Engineer: What surface of the target does this nanobody cover?

Analyst: A mostly helical patch on phosphoglycolate phosphatase from Bacillaceae, where hydrophobic side chains lie among charged ones, next to loops bearing lysine and arginine. All structures and outcomes here are computed predictions, untested by experiment.

Engineer: The target sequence is MAFDIDNTLAEINKPILKETVEKLLTLEKKGIWIAFVSGKPAIYISGMVRQVGLREAIVIGENGLNIYYGCAVPPRVIIDADVKEQPRELLREVHREVHFHFKERVWFQPNAVSVTAFPRDIKDMPELRQMIEVLFSRDDISSELVFYQHSDSIDIAPKDINKGNAIKSLLDREGWSKEDVVAIGDGENDIPMFKEAGYTIGLNFKANFKVDINVQDIKAALEIIEEKISNL

The starting nanobody is QWQLVESGGGLVQAGGSLRLSCTASGFTVSDYVMGWYRQTAGNEREWVAFIARDGGPGYADSVKGRFTISRDNAKNTVYLQMNSLKPEDTAVYYCATDNDEDNDEMSWGQGTPVTVSS

The predicted pose of the binder on its target:
């Protein structure tokens, strides 16, 4: 079972509801593996998930660049994507160029590898987007990196790093198939993850992709999962 | 001391053209990202265009295809060619860059007014 965190597990910048926590713990007790997938750093996700109380959660940070098994510090198992030095150097350069121009108008998420830029005032997003596009007009950058715009930020990552490839990598490592995966998400950026799942649950999902069921909140999504498990 | 001086504003009929200039002193324009911003009375400044250090331009959606930013390094000057002007383009236009070695604030010119009559 795989979750996008923001607006899926909880509303943006709000705590996870107690009843959601209780349902997650019940699923784990029934033998369900729970993976949390996000563009956030793996250590950020691990800190948040540890407060849920799950013992064997899987944390997939920076869209698959880091995978943690368990929420201990240090994690029980750490699997990092093999990112070569050239994409790493290009990511540092992108960071420097954006920082040089925007200074304090942009906040950078403290990522290990990828670059995530948040304009402090959303009115600066068009200017930030155009700066990124200018940088990506360089062949060396566009051949090694990709970017994604969200409502509040722009993510820049090595090519082939996305939530779907992260799930595929997890399935291969564990010997699981797509049919073993239920994916929950709320946005277009979750479509790659949905493509790697056997069952897809949208939360008020409106993008151009057909999920198996669309519900209004995480409570309804978890109830569906509980019913599916009961029929096994 | 860094200075930015805009010129070339004025009154023009809709559909017309103007070319704004921004001459810098105290620094080299090609070492920085140089931008054009505009402001109407009672509103916040709006980003219009920038030219990156390598010369790559960026434009706001409202002006893309009509405005062209360029740079003459020998004259230490940045230009904004404004074509197919609309009444909505009426504003005070500012040249700016975000660097001051000891300061996090943008350096701004005093602005050049542009009026587009219908």
């Amino acid at each position: 079972m795989a979750f996008d965190i923001d607006n899926t597990l909880a509303e943006i910048n709000k705590p996870i509801l107690k009843e959601t926590v209780e349902k997650l713990l019940t699923l784990e007790k029934k033998g369900i593996w729970i993976a949390f997938v996000s563009g956030k750093p793996a250590i950020y996700i691990s800190g948040m998930v540890r407060q849920v109380g799950l013992r064997e959660a899987i944390v997939i940070g920076e869209n698959g660049l880091n995978i943690y098994y368990g929420c201990a510090v240090p994690p029980r198992v750490i699997i990092d994507a093999d990112v070569k030095e050239q994409p790493r150097e290009l990511l540092r350069e992108v960071h420097r160029e954006v920082h040089f121009h925007f200074k304090e108008r942009v906040w950078f998420q403290p990522n290990a590898v990828s670059v995530t830029a948040f304009p402090r005032d959303i009115k600066d997003m068009p200017e930030l987007r155009q700066m990124i596009e200018v940088l990506f007009s360089r062949d060396d950058i566009s051949s090694e990196l990709v970017f994604y715009q969200h409502s509040d930020s722009i993510d820049i990552a090595p090519k082939d790093i996305n939530k779907g490839n992260a799930i595929k990598s997890l399935l291969d490592r564990e010997g699981w198939s797509k049919e073993d995966v239920v994916a929950i998400g709320d946005g277009e950026n979750d479509i790659p993850m949905f493509k790697e799942a056997g069952y897809t649950i949208g939360l008020n999902f409106k993008a151009n992709f057909k999920v198996d069921i669309n519900v209004q909140d995480i409570k309804a999504a978890l109830e569906i999962i509980e019913e599916k498990i009961s029929n096994l | 001391q860094w200075q930015l001086v805009e010129s070339g504003g004025g009154l023009v009929q809709a559909g017309g053209s103007l070319r704004l200039s921004c001459t810098a002193s105290g620094f080299t324009v090609s070492d920085y990202v140089m931008g054009w911003y505009r402001q109407t009375a009672g509103n916040e400044r709006e980003w219009v265009a920038f030219i990156a250090r390598d010369g790559g331009p960026g434009y706001a959606d409202s002006v893309k295809g009509r405005f062209t930013i360029s740079r003459d390094n020998a004259k230490n000057t940045v230009y904004l060619q404004m074509n197919s002007l609309k009444p909505e383009d009426t504003a005070v236009y500012y040249c700016a860059t975000d660097n001051d070695e000891d300061n996090d604030e943008m350096s701004w010119g005093q602005g050049t007014p542009v009026t587009v009559s219908s």

What does D98->Y do in the binder's CDR3?

Analyst: It ranks far worse than the start. D98 lies against target H101 and K103 and forms a salt bridge with R105. Tyrosine removes the charge and adds bulk, either of which could explain why the candidate has no reliable placement.

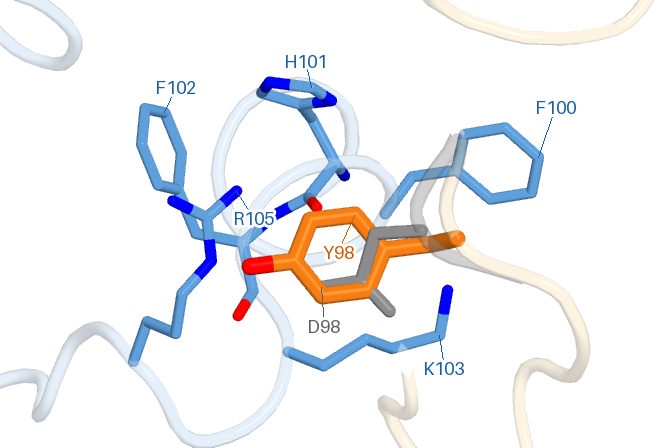
D98->Y is overlaid on the starting pose near target H101, K103 and R105, with the old side chain gray, the new one orange and target residues blue. Here and below, any dashes link polar atoms that lie close in one sampled model; the text follows the consensus of the predictions, so the two can differ.

Engineer: And D31->T, in CDR1?

Analyst: That is expected to hurt. D31 only grazes target F100, and the threonine candidate's position is uncertain, so the contacts don't explain the drop.

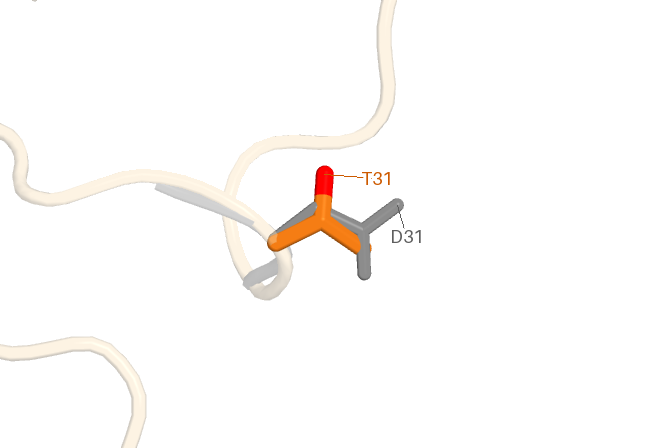
D31->T is overlaid on the starting pose, with no target residue near enough to draw.

Engineer: What about D98->Y + D104->N, both in CDR3?

Analyst: The pair ranks far worse. Binder D104 sits near the similarly charged target E104, so asparagine might ease a repulsion. Any such relief fails to rescue a candidate that gives up the D98 salt bridge, and no dependable pose emerges.

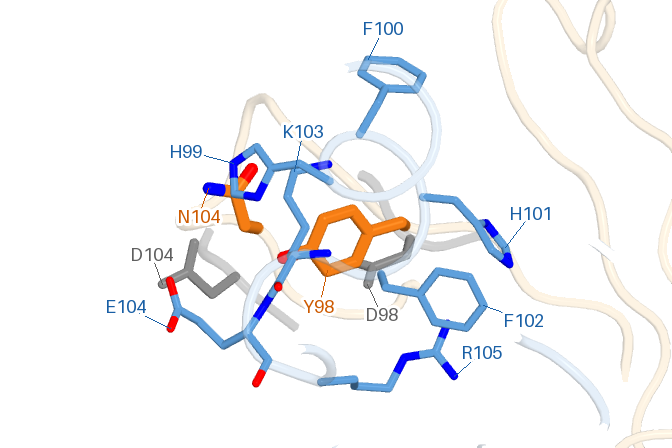
D98->Y + D104->N is overlaid on the starting pose near target K103, E104 and R105.

Engineer: How does P57->A fare in CDR2?

Analyst: It ranks better and becomes the current lead. Both residues just brush target V134, and binder D98 stops touching target H101, so the contacts offer no clear reason. Perhaps removing proline lets the backbone settle more comfortably.

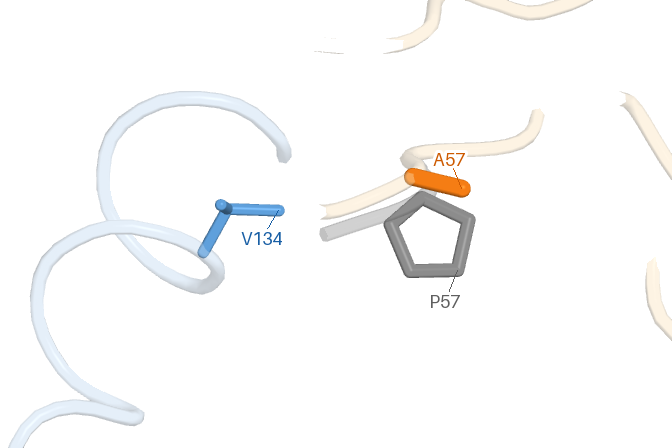
P57->A is shown beside target V134.

Engineer: Keeping A57, what about R53->S + D98->E?

Analyst: This is expected to hurt badly. In CDR2, R53 pairs with target E97 and rests against F100, roles serine is unlikely to fill. Glutamate keeps the charge of D98 beside target K103 but reaches farther. With no trustworthy pose, I can't divide the blame.

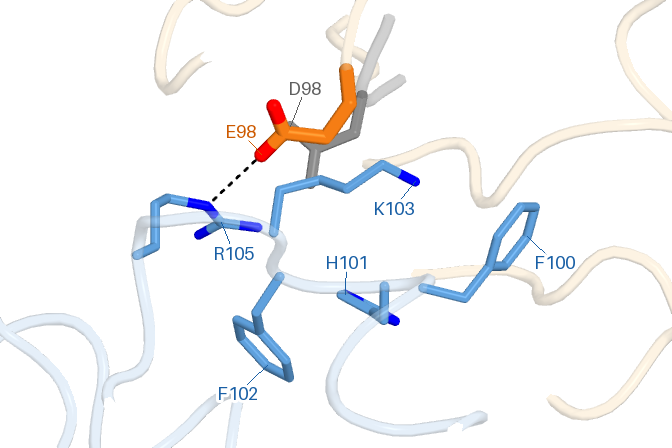
The D98->E mutation is shown near target H101, K103 and R105.

Engineer: And R53->F alone?

Analyst: It ranks far worse than the current lead. Phenylalanine could in principle lie against target F100, but it cannot replace the salt bridge to target E97. That suggests the charge matters, though the new arrangement is unresolved.

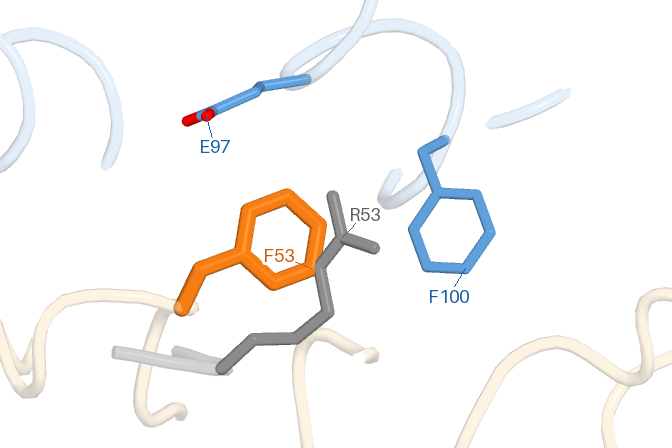
R53->F is shown with target E97 and F100.

Engineer: What does D98->L do?

Analyst: Leucine is expected to hurt greatly, and its contacts can't be assigned. Aspartate rests against target K103 in a loop with two basic residues, which probably suits a small acid better than a hydrocarbon.

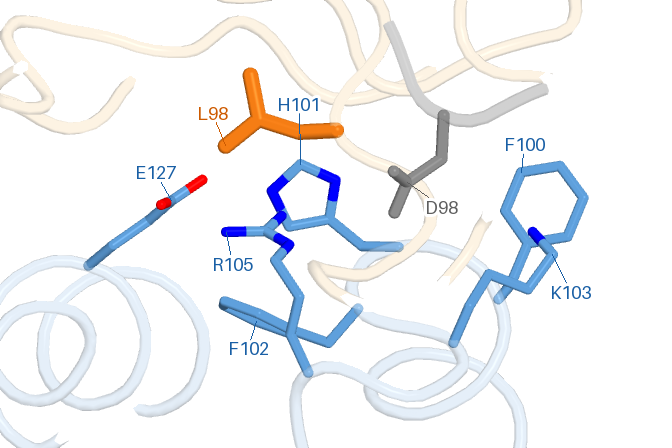
D98->L is overlaid on the lead's pose near target H101, K103 and R105.

Engineer: How about D98->E + D100->F in CDR3?

Analyst: That candidate ranks far worse and has no credible placement. Binder D100 has no stable target contact to lose, while D98 touches target K103. Both glutamate candidates fare poorly, hinting that length matters, but each carries another mutation.

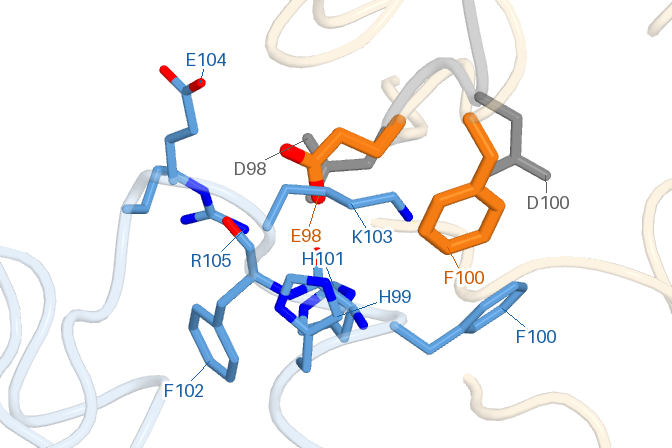
D98->E + D100->F is overlaid on the lead's pose beside target residues H99 through R105.

Engineer: And D98->Y + D104->G?

Analyst: It also ranks far worse. Glycine removes the acid lying against target E104, and tyrosine replaces the one against target K103. The new contacts are unknown, but the result fits the earlier cost of D98->Y alone.

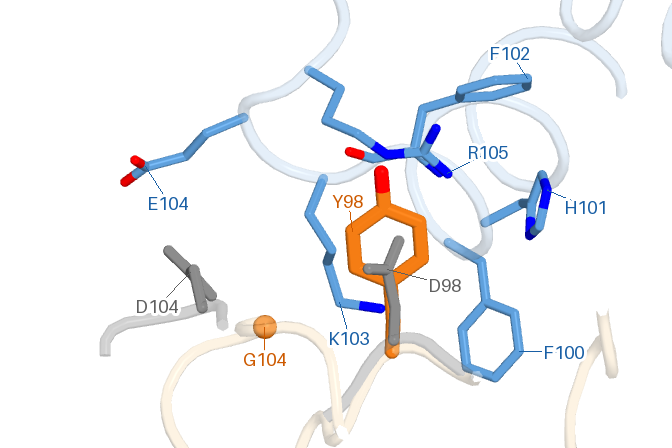
D98->Y + D104->G is overlaid on the lead's pose near target K103, E104 and R105.

Engineer: What happens with V33->S + A52->I, in CDR1 and CDR2?

Analyst: Together they are expected to help, and they join A57 in the current lead. V33 touches target H101 and M131; serine stays against H101 and adds a hydrogen bond to it. A52 has no steady contact, whereas isoleucine reaches target M131. Elsewhere, binder F50 gains contact with target H101, and binder N99 hydrogen bonds to the backbone of target F100. The pair may give histidine a polar partner while keeping methionine covered, but neither mutation can be credited alone.

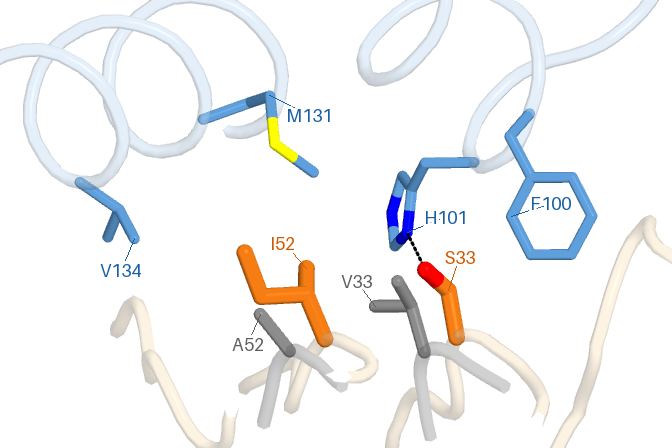
V33->S + A52->I is shown with target F100, H101, M131 and V134.

Engineer: From there, what about F50->I + Y59->R in CDR2?

Analyst: The combination ranks far worse. F50 spans target H101, E127, Q130, M131 and V134, while isoleucine keeps only H101 and M131. Y59 makes a backbone hydrogen bond with target Q130, which arginine scarcely reaches. Binder S33 and N99 lose their hydrogen bonds too. New contacts from binder I52 to target V134 and binder D104 to target E104 apparently don't compensate.

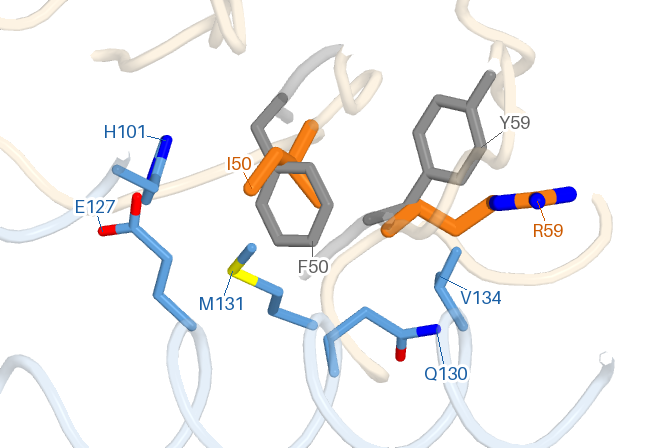
F50->I + Y59->R is shown with target H101, E127, Q130, M131 and V134.

Engineer: And F50->H by itself?

Analyst: A large drop: it ranks far worse, with no reliable pose. Histidine keeps a ring but is smaller and more polar, probably a poor substitute against target M131 and V134.

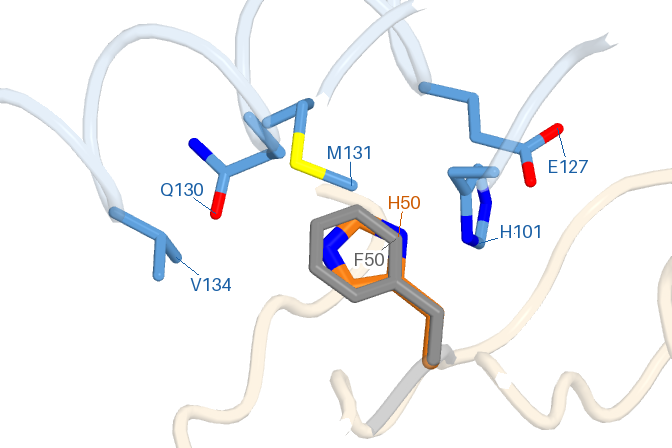
F50->H is overlaid on the lead's pose near target H101, M131 and V134.

Engineer: What about S33->I + D98->Y?

Analyst: This is expected to hurt. Isoleucine touches target F100 and H101 but loses serine's hydrogen bond. Tyrosine lies against target H101 and K103, trading the R105 salt bridge for a hydrogen bond. Binder I52 gains target V134, but binder N99 loses its hydrogen bond, and framework E44 and W47 lose packing against target K123 and P126, respectively. The added bulk seems not to repay those losses.

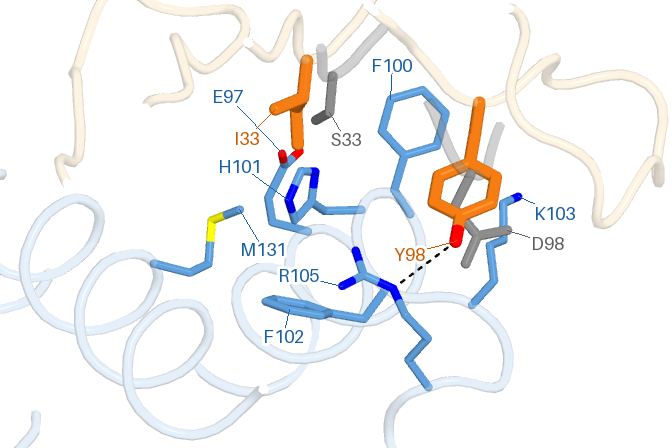
S33->I + D98->Y is shown with target F100, H101, K103 and R105.

Engineer: How does Y59->H compare?

Analyst: It ranks about the same, so the current lead keeps Y59. The backbone hydrogen bond with target Q130 gives way to a glancing contact, suggesting that this bond contributes little.

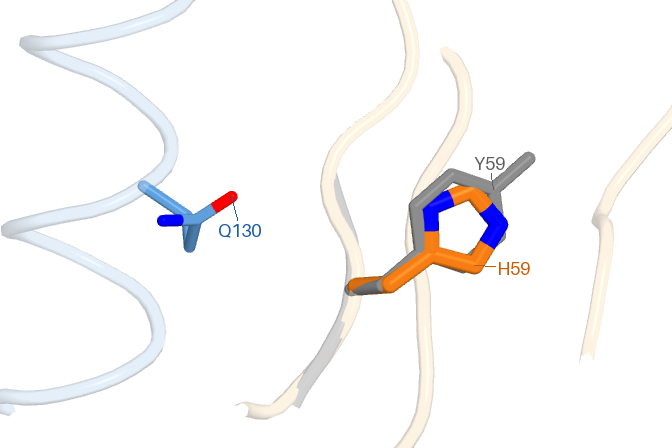
Y59->H is shown beside target Q130.

Engineer: And F50->Q?

Analyst: Glutamine is expected to hurt severely, and the candidate can't be placed with confidence. A flexible, polar side chain probably cannot reproduce the broad face that phenylalanine presents to target H101 and the helix carrying M131.

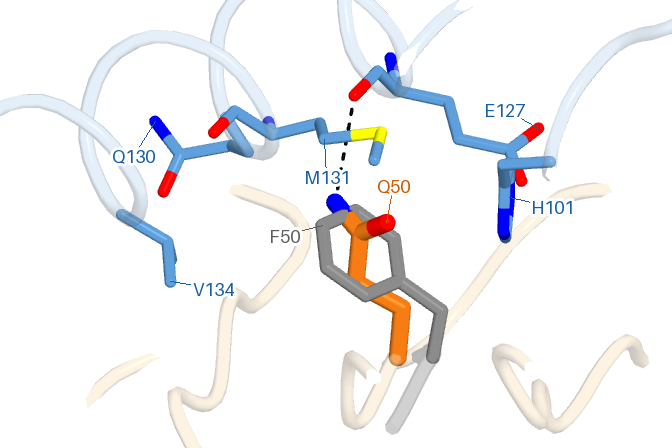
F50->Q is shown with target H101, E127, Q130, M131 and V134.

Engineer: What does I52->W do?

Analyst: It ranks far worse. Tryptophan keeps contact with target M131, reaches L135 and E97, and hydrogen bonds to the latter. However, binder E44 loses its salt bridge to target K123, and binder N99 its bond to target F100. The large ring may nudge the nanobody out of position.

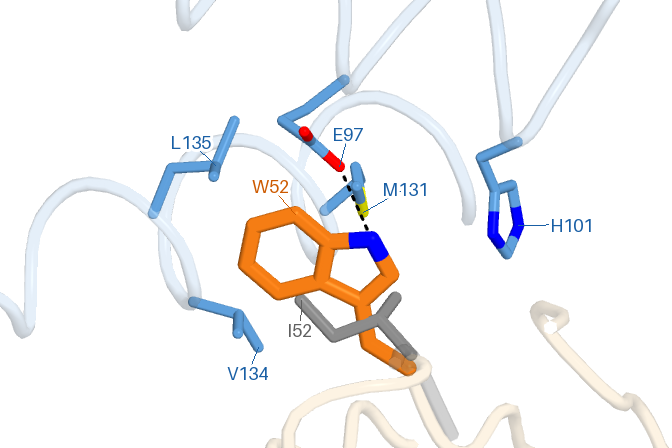
I52->W is shown with target E97, M131 and L135.

Engineer: Which design is best overall?

Analyst: The one carrying V33->S + A52->I + P57->A. It ranks far better than the start, and its interface is predicted with moderate confidence.

Its sequence is QWQLVESGGGLVQAGGSLRLSCTASGFTVSDYSMGWYRQTAGNEREWVAFIIRDGGAGYADSVKGRFTISRDNAKNTVYLQMNSLKPEDTAVYYCATDNDEDNDEMSWGQGTPVTVSS

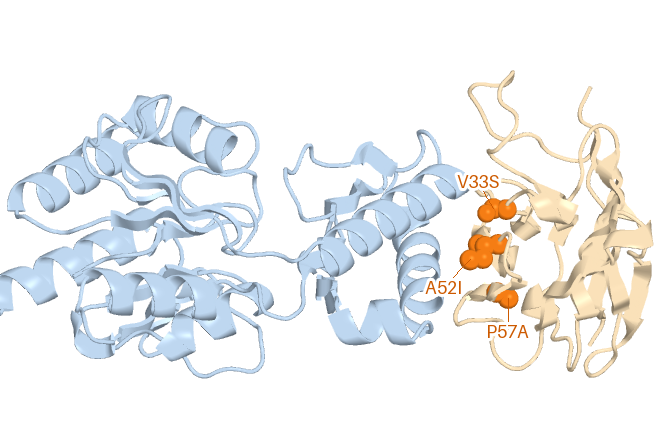
The whole complex shows the target in pale blue and the binder in pale orange, with V33->S, A52->I and P57->A as orange spheres.

Engineer: So what does this target want from a binder?

Analyst: The predictions favor a hydrophobic center, with binder F50 spread across target H101 and the helix from E127 to V134. Framework W47 and Y37 adjoin it at target E127, though no candidate varies them. A small polar S33 for target H101 and a medium hydrophobic I52 for target M131 are favored as a pair. Around these, the predictions favor complementary charges, with binder R53 facing target E97 and binder D98 facing target K103 and R105.

Alanine is preferred to proline at binder position 57, aspartate to threonine at 31, and 59 tolerates histidine. The substitutions to avoid, on these predictions, are polar residues at 50, tryptophan at 52, and bulky uncharged residues at 53 or 98. Extra local contacts appear to be a poor trade when they cost hydrogen bonds and salt bridges elsewhere.